# Shaping an antibody Fv against a Campylobacterales cupin

A glutamine on a strand of the target, a cupin from Campylobacterales, sits in the middle of this site, where all three heavy-chain CDR loops of the starting Fv meet it. Every structure and outcome here comes from computational prediction, not from an assay.

Target: MPKSFEFINVGKFEDIKDKQYILPDSKKVLEGKVFLNELMDLTGSEISLNSFAPGQYFPFDHKHKKNEELFIILKGEGEFEIDGKKMDIKEGSIIKVNPNEVRNICNTSKDTNMLYIVIQTIENSMNSKKPTEDGISVVERTKW

Starting Fv: VH: DVQLKQSGPGLVQPSQSLSITCTVSGFPLTFYAVHWVRQSPGKGLEWLGVIFSEDIPNYNAAFISRLTISKDNSKSQVFFKMNSLQANDTGIYYCGRLFLSPNSNYWGQGTSVTVSS VL: DIQMTQTTSSLSASLGDRVTISCRASQDIFNLLNWYQQKPDGTVKLLIYYAKTLHSGVPSRFSGSGSGTDYSLTISNLEQEDIATYFCQQLLELPFTFGGGTKLEIK

Predicted starting complex, target first:
Amino acid sequence: MPKSFEFINVGKFEDIKDKQYILPDSKKVLEGKVFLNELMDLTGSEISLNSFAPGQYFPFDHKHKKNEELFIILKGEGEFEIDGKKMDIKEGSIIKVNPNEVRNICNTSKDTNMLYIVIQTIENSMNSKKPTEDGISVVERTKW
Amino acid sequence: DVQLKQSGPGLVQPSQSLSITCTVSGFPLTFYAVHWVRQSPGKGLEWLGVIFSEDIPNYNAAFISRLTISKDNSKSQVFFKMNSLQANDTGIYYCGRLFLSPNSNYWGQGTSVTVSS
Amino acid sequence: DIQMTQTTSSLSASLGDRVTISCRASQDIFNLLNWYQQKPDGTVKLLIYYAKTLHSGVPSRFSGSGSGTDYSLTISNLEQEDIATYFCQQLLELPFTFGGGTKLEIK
């Protein structure tokens, strides 16, 4: 059943660094990661908020079956690797990864956590070709 | 400042239950997991279990039949209860905010538990 | 469960020495390994996380190395305050098992 709108406050993004989470039916604990899909009923995307400690990287290179990923770097610096090719990343870096591309990400700082958002969507699921094409104006206006 | 303070008995009779309360400050239990570890002369350090921020516990299989971990978020307290203690359960019991990141490495002071016959 | 083995349970060394404490995992743990120092009074401190990354405030004479199943903690220029028991712990999967510990004493 669809719900009406949902609203949450996750707190400061810098505070997610210590959040520990266990995936259902798993022995593996994730740290510094919050899945929005566990907090609200998202159906079009999987979105995670992420914080990497200095020197942290994924223990495994990995890829996805169907979903493309978008990495948005909010704070910090590091390296991103796609199919053996490395690139420097920093605040404002945006990386789109196709499903079959093998990737990893590393926080190269010695003292600062890296904050980033990952958005997963099904490849080719967006029909609109132009920004705001799906938008409809409403006559009544909010006063601020 | 992050602190974990433990309370509970130091002397327990065989077959009785051990209860320890871990009172935390400086962080909310609604966002952080708390782990339990013990140290014994014969087994060294053993991880016993955890309670996650979502109120979901996970237990070491060797203890699952007699261990319960629960919490009260509003009181900032985590409760450890282990039944049917025997002499080999003698040791020091710790609660902690523990994991991979240096920002999640805080230990309680420990509760020394002796199981005497 | 993943077993963590520290074959040396006790070790004596002189001030200024370089000592190495070994830890072996029963399977690859992908550098998901912490090193801890437990002082004689029972207090426990994190030294190294992610196998090799030095925790803030830990003296640079401590270092971690290894990969796969074989990991080491090295203390260079041993000091009196380093009298402690040193433990490794794997954090790949629950239960987060520890090594048996290595007690370090100064001659």

Numbering is sequential along each chain, not by antibody convention. Each candidate is built on the template, the best design so far, and its changes carry forward only if it ranks higher.

## Heavy-chain loops around target D18, K19 and Q20

Candidate 1 makes heavy-chain S53W in CDR-H2, where serine hydrogen-bonds to target K19. It ranks far lower. No reliable bound arrangement emerges, possibly because tryptophan cannot fit this small polar spot.

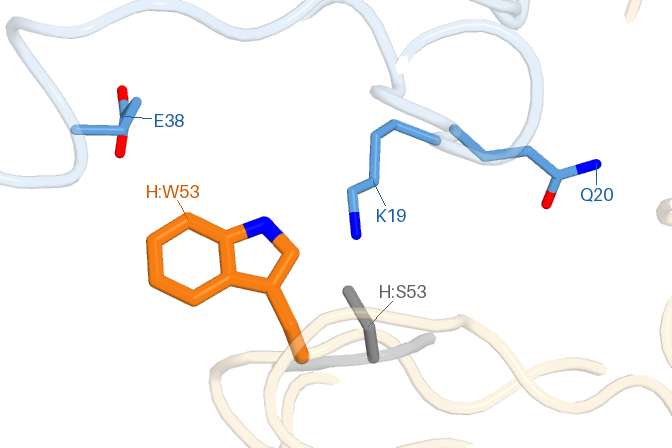
Heavy-chain S53W is shown near target K19, Q20 and E38, with the old side chain gray, the new one orange and target residues blue. Throughout, dashed lines are the polar contacts of just the one model drawn; the text follows the consensus of the predictions, so the two can differ.

Candidate 2 combines heavy-chain Y32H and S104N with light-chain F30Y. The tyrosine rests against target D18, the serine hydrogen-bonds to target D18 and E31, and the phenylalanine meets target F60. The modelled interface improves, making this the template. Heavy-chain H32 adds a hydrogen bond to target D18, while heavy-chain N104 bonds to target Q20, E31 and the D18 backbone. Light-chain Y30 keeps the same partner. The richer polar network may explain the gain, though no change is isolated.

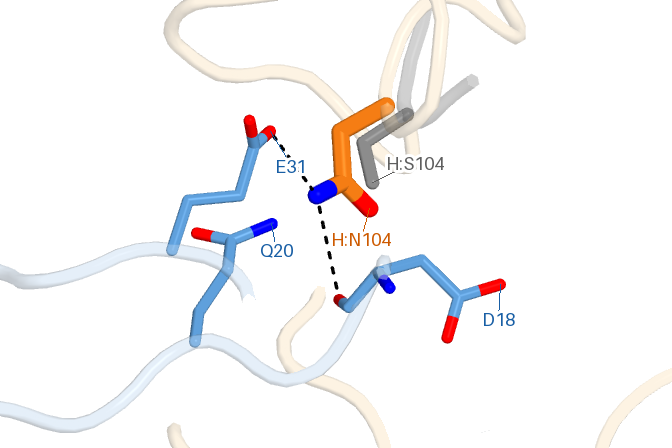
Heavy-chain S104N appears with target D18, Q20 and E31.

Candidate 3, heavy-chain H32K, replaces the histidine bonded to target D18. Predicted affinity is much lower, and the complex cannot be modelled with confidence. A ring probably suits this position better than a long, flexible side chain, even one of complementary charge.

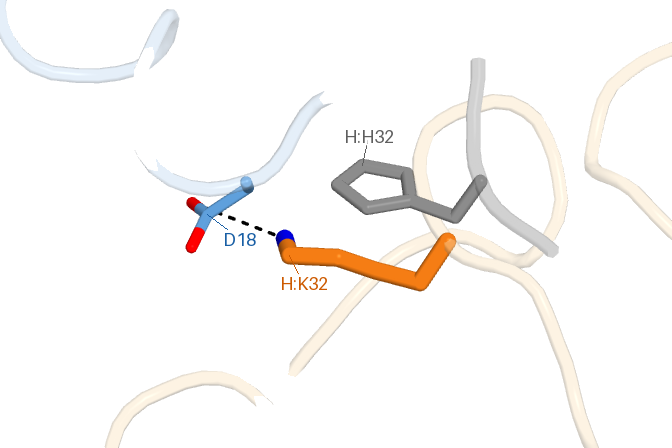
Heavy-chain H32K is drawn beside target D18.

Candidate 4 makes heavy-chain L98N in CDR-H3, where leucine has a backbone hydrogen bond to target Q20. The change is predicted to weaken binding greatly, leaving no dependable pose. A backbone contact does not explain this, but leucine may support the loop's shape.

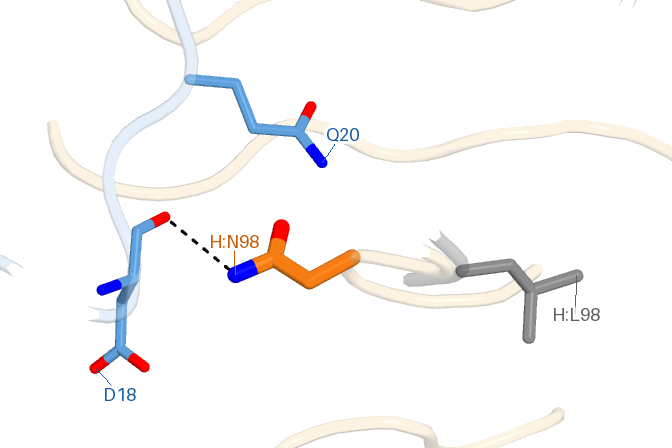
Heavy-chain L98N is shown with target D18 and Q20.

Candidate 5 joins heavy-chain S53E, L98W and N103I, at positions contacting target K19, Q20 and K17 respectively. It ranks far below the template. With no credible complex to inspect, the cause remains unclear.

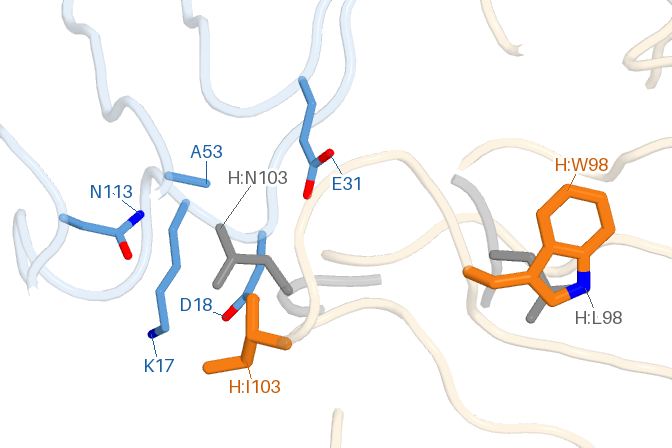
Heavy-chain N103I and L98W appear near target K17, D18 and E31.

## The light-chain edge and neighbouring heavy-chain contacts

Candidate 6 carries heavy-chain I56K and L100T with light-chain Y30H. The isoleucine has no lasting contact, the leucine grazes target E31, and the tyrosine lies against target F60. Predicted affinity is higher, and all three changes enter the template. Light-chain H30 covers target P59 as well as F60, while the other two positions gain no contacts. Elsewhere, heavy-chain F31 packs against target D15 and V34, and light-chain Y50 bonds to target E31, although heavy-chain N104 releases target Q20. The smaller ring may help the Fv settle, but the gain belongs to the set.

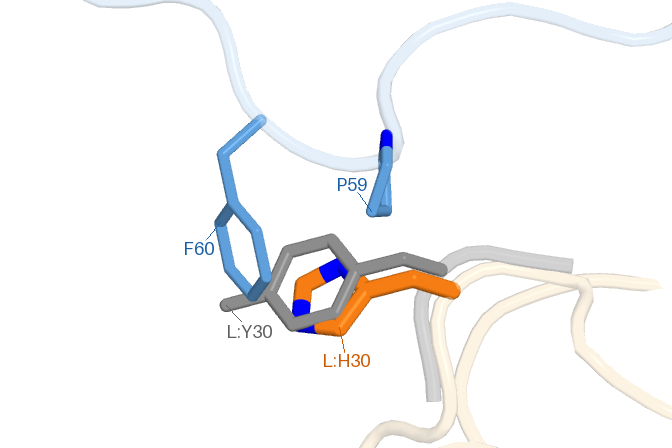
Light-chain Y30H is drawn with target P59 and F60.

Candidate 7 makes heavy-chain F31Y with light-chain H30R and L92E. The phenylalanine nestles among target D15, I16, K19 and V34, the histidine covers target P59 and F60, and the leucine meets target K28. The modelled interface deteriorates. The new glutamate forms a salt bridge with target K28, but the arginine brings like charge close to that lysine, and the tyrosine only skims target D15 and K19. Lost packing and repulsion plausibly outweigh the bridge.

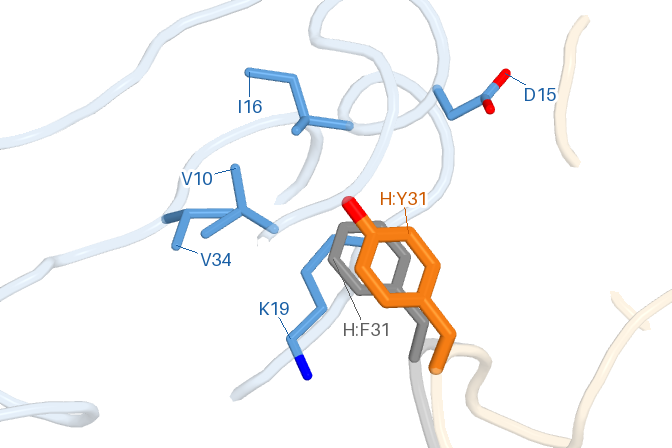
Heavy-chain F31Y appears among target V10, D15, I16, K19 and V34.

Candidate 8 combines heavy-chain R97K and N103T with light-chain L94F. The arginine forms a salt bridge with target D18, the asparagine bonds to the target K17 backbone, and the leucine contacts target K27 and V29. It ranks lower. Phenylalanine reaches target I22, but lysine loses the bridge and threonine loses the hydrogen bond. Positive charge alone apparently cannot replace arginine's reach and geometry.

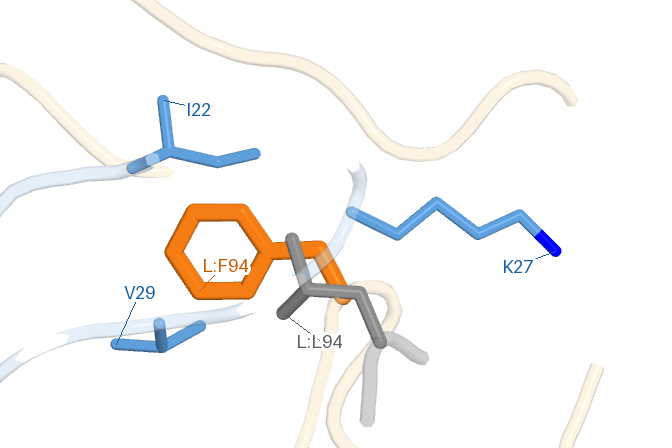
Light-chain L94F is shown with target I22, K27 and V29.

Candidate 9 introduces heavy-chain F52W and light-chain N31W and T53W. The phenylalanine lies across target Q20, I22 and V29, while the asparagine and threonine brush target Y57 and P54 respectively. Together the changes are predicted to weaken binding. The new rings add contacts with target Y21 and G55, but heavy-chain F31 leaves target I16 and V34, and heavy-chain H32 loses its bond to target D18. The extra bulk may displace CDR-H1.

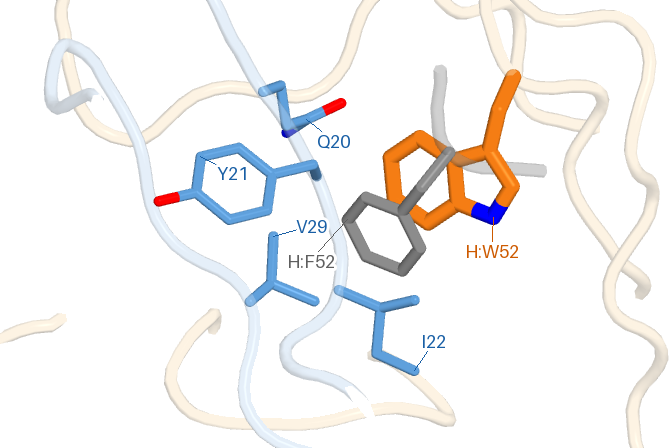
Heavy-chain F52W is drawn beside target Q20, Y21, I22 and V29.

## CDR-H1 at the target helix and CDR-H3 at target E31

Candidate 10 makes heavy-chain H32E and S101T with light-chain T53S. The histidine and serine hydrogen-bond to target D18 and E31 respectively, and the threonine grazes target P54. Predicted affinity is lower. Heavy-chain E32 pairs with target K19 instead, heavy-chain T101 keeps only a backbone bond, and light-chain S53 makes no stable contact. Heavy-chain F31 also loses much of its packing, perhaps because repulsion between the glutamate and target D18 shifts the loop.

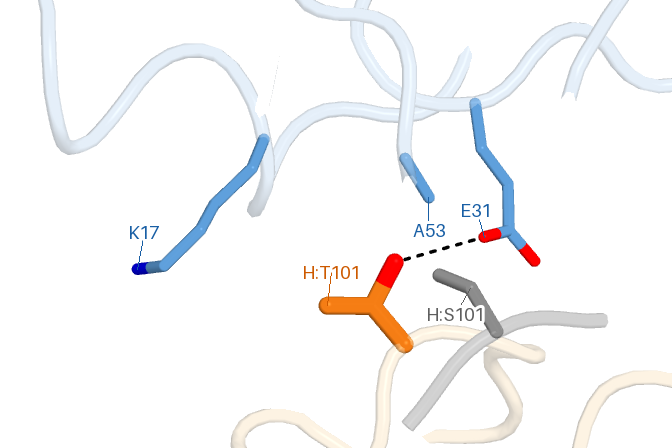
Heavy-chain S101T appears with target K17, E31 and A53.

Candidate 11, heavy-chain F31S, replaces the ring lying against target D15, I16, K19 and V34. The modelled interface deteriorates sharply. Serine hardly reaches the target, and heavy-chain S53 and E54 both lose their hold on target K19. The ring thus seems to provide hydrophobic packing and to keep that lysine aligned with CDR-H2.

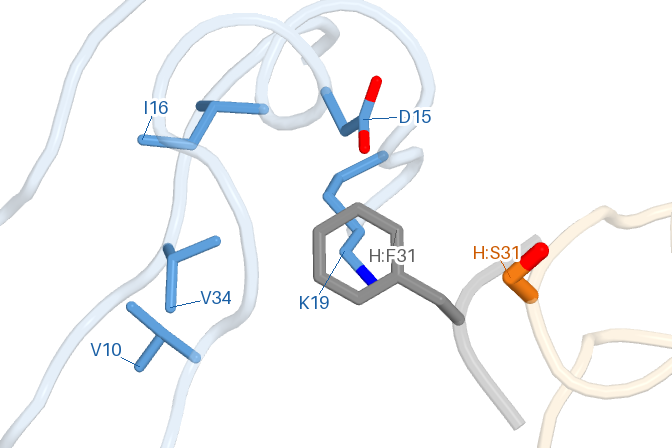
Heavy-chain F31S is shown among target V10, D15, I16, K19 and V34.

Candidate 12 combines heavy-chain F31I, E54K and L98I, altering that same ring, the salt-bridge partner of target K19 and the backbone partner of target Q20. It ranks far lower. Heavy-chain I31 touches only target K19, and the other two positions disengage. Reduced packing and charge reversal are both plausible causes.

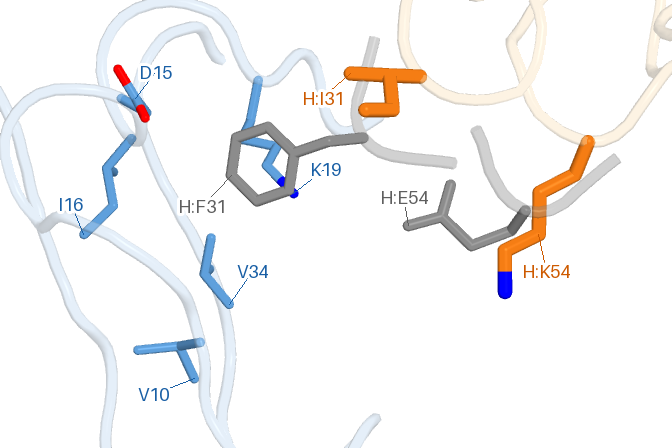
Heavy-chain F31I and E54K appear near target D15, I16, K19 and V34.

Candidate 13 pairs heavy-chain F31I with heavy-chain S101N and N103Q, replacing the ring at the target helix and residues bonded to target E31 and K17. These changes are expected to weaken binding. Isoleucine meets target D15 and D18 but misses hydrophobic target I16 and V34. The asparagine reaches target A53 and the glutamine switches to target N113, apparently without making up the loss.

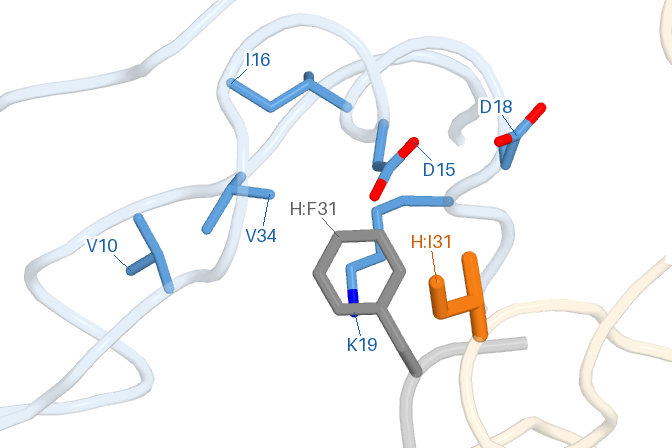
Heavy-chain F31I is drawn with target D15, I16, D18, K19 and V34.

Candidate 14 makes heavy-chain S101A, where serine bonds to target E31 through both backbone and side chain. It ranks higher and becomes the template. Alanine keeps the backbone bond, and light-chain T53 gains one to the target P54 backbone. The hydroxyl appears dispensable, and a preference for small size would also fit the candidates carrying threonine or asparagine here.

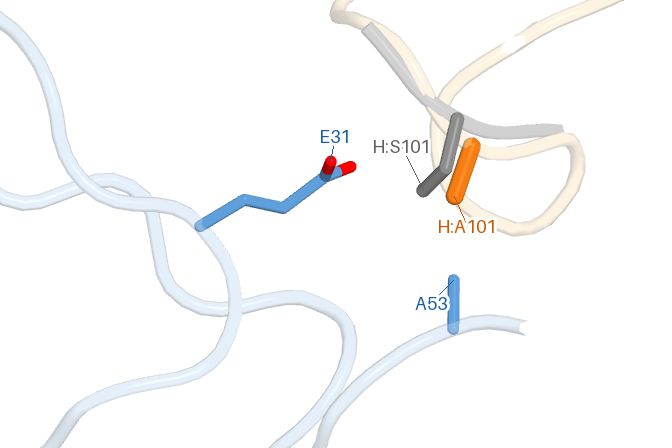
Heavy-chain S101A is shown beside target E31 and A53.

## The interface as a whole

Candidate 14 is the best overall and ranks far above the start, with moderate confidence in its predicted interface. It carries heavy-chain Y32H, I56K, L100T, S101A and S104N, plus light-chain F30H.

Final Fv: VH: DVQLKQSGPGLVQPSQSLSITCTVSGFPLTFHAVHWVRQSPGKGLEWLGVIFSEDKPNYNAAFISRLTISKDNSKSQVFFKMNSLQANDTGIYYCGRLFTAPNNNYWGQGTSVTVSS VL: DIQMTQTTSSLSASLGDRVTISCRASQDIHNLLNWYQQKPDGTVKLLIYYAKTLHSGVPSRFSGSGSGTDYSLTISNLEQEDIATYFCQQLLELPFTFGGGTKLEIK

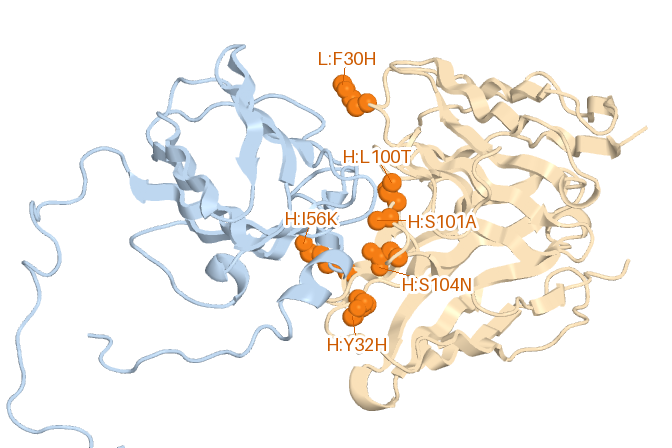
The final complex shows the target in pale blue and the binder in pale orange, with side chains that differ from the start as orange spheres.

The predictions favor phenylalanine at heavy-chain 31 against target I16, K19 and V34, and a polar network around target D18 from heavy-chain H32, R97, N103 and N104. Target K19 suits the small heavy-chain S53 and acidic E54. Along the target strands, heavy-chain F52 and F99 supply aromatic packing, with leucine favored at heavy-chain 98 and alanine at 101 for backbone bonds to target Q20 and E31. Light-chain H30 covers target P59 and F60, while light-chain E93 and L94 offer an acid to target K28 and a hydrophobic surface to target V29.

Single changes argue against serine at heavy-chain 31, lysine at 32, tryptophan at 53 and asparagine at 98. Less certainly, grouped changes argue against placing like charges near target D18, K19 or K28, and against bulk that gains peripheral contacts while unseating CDR-H1.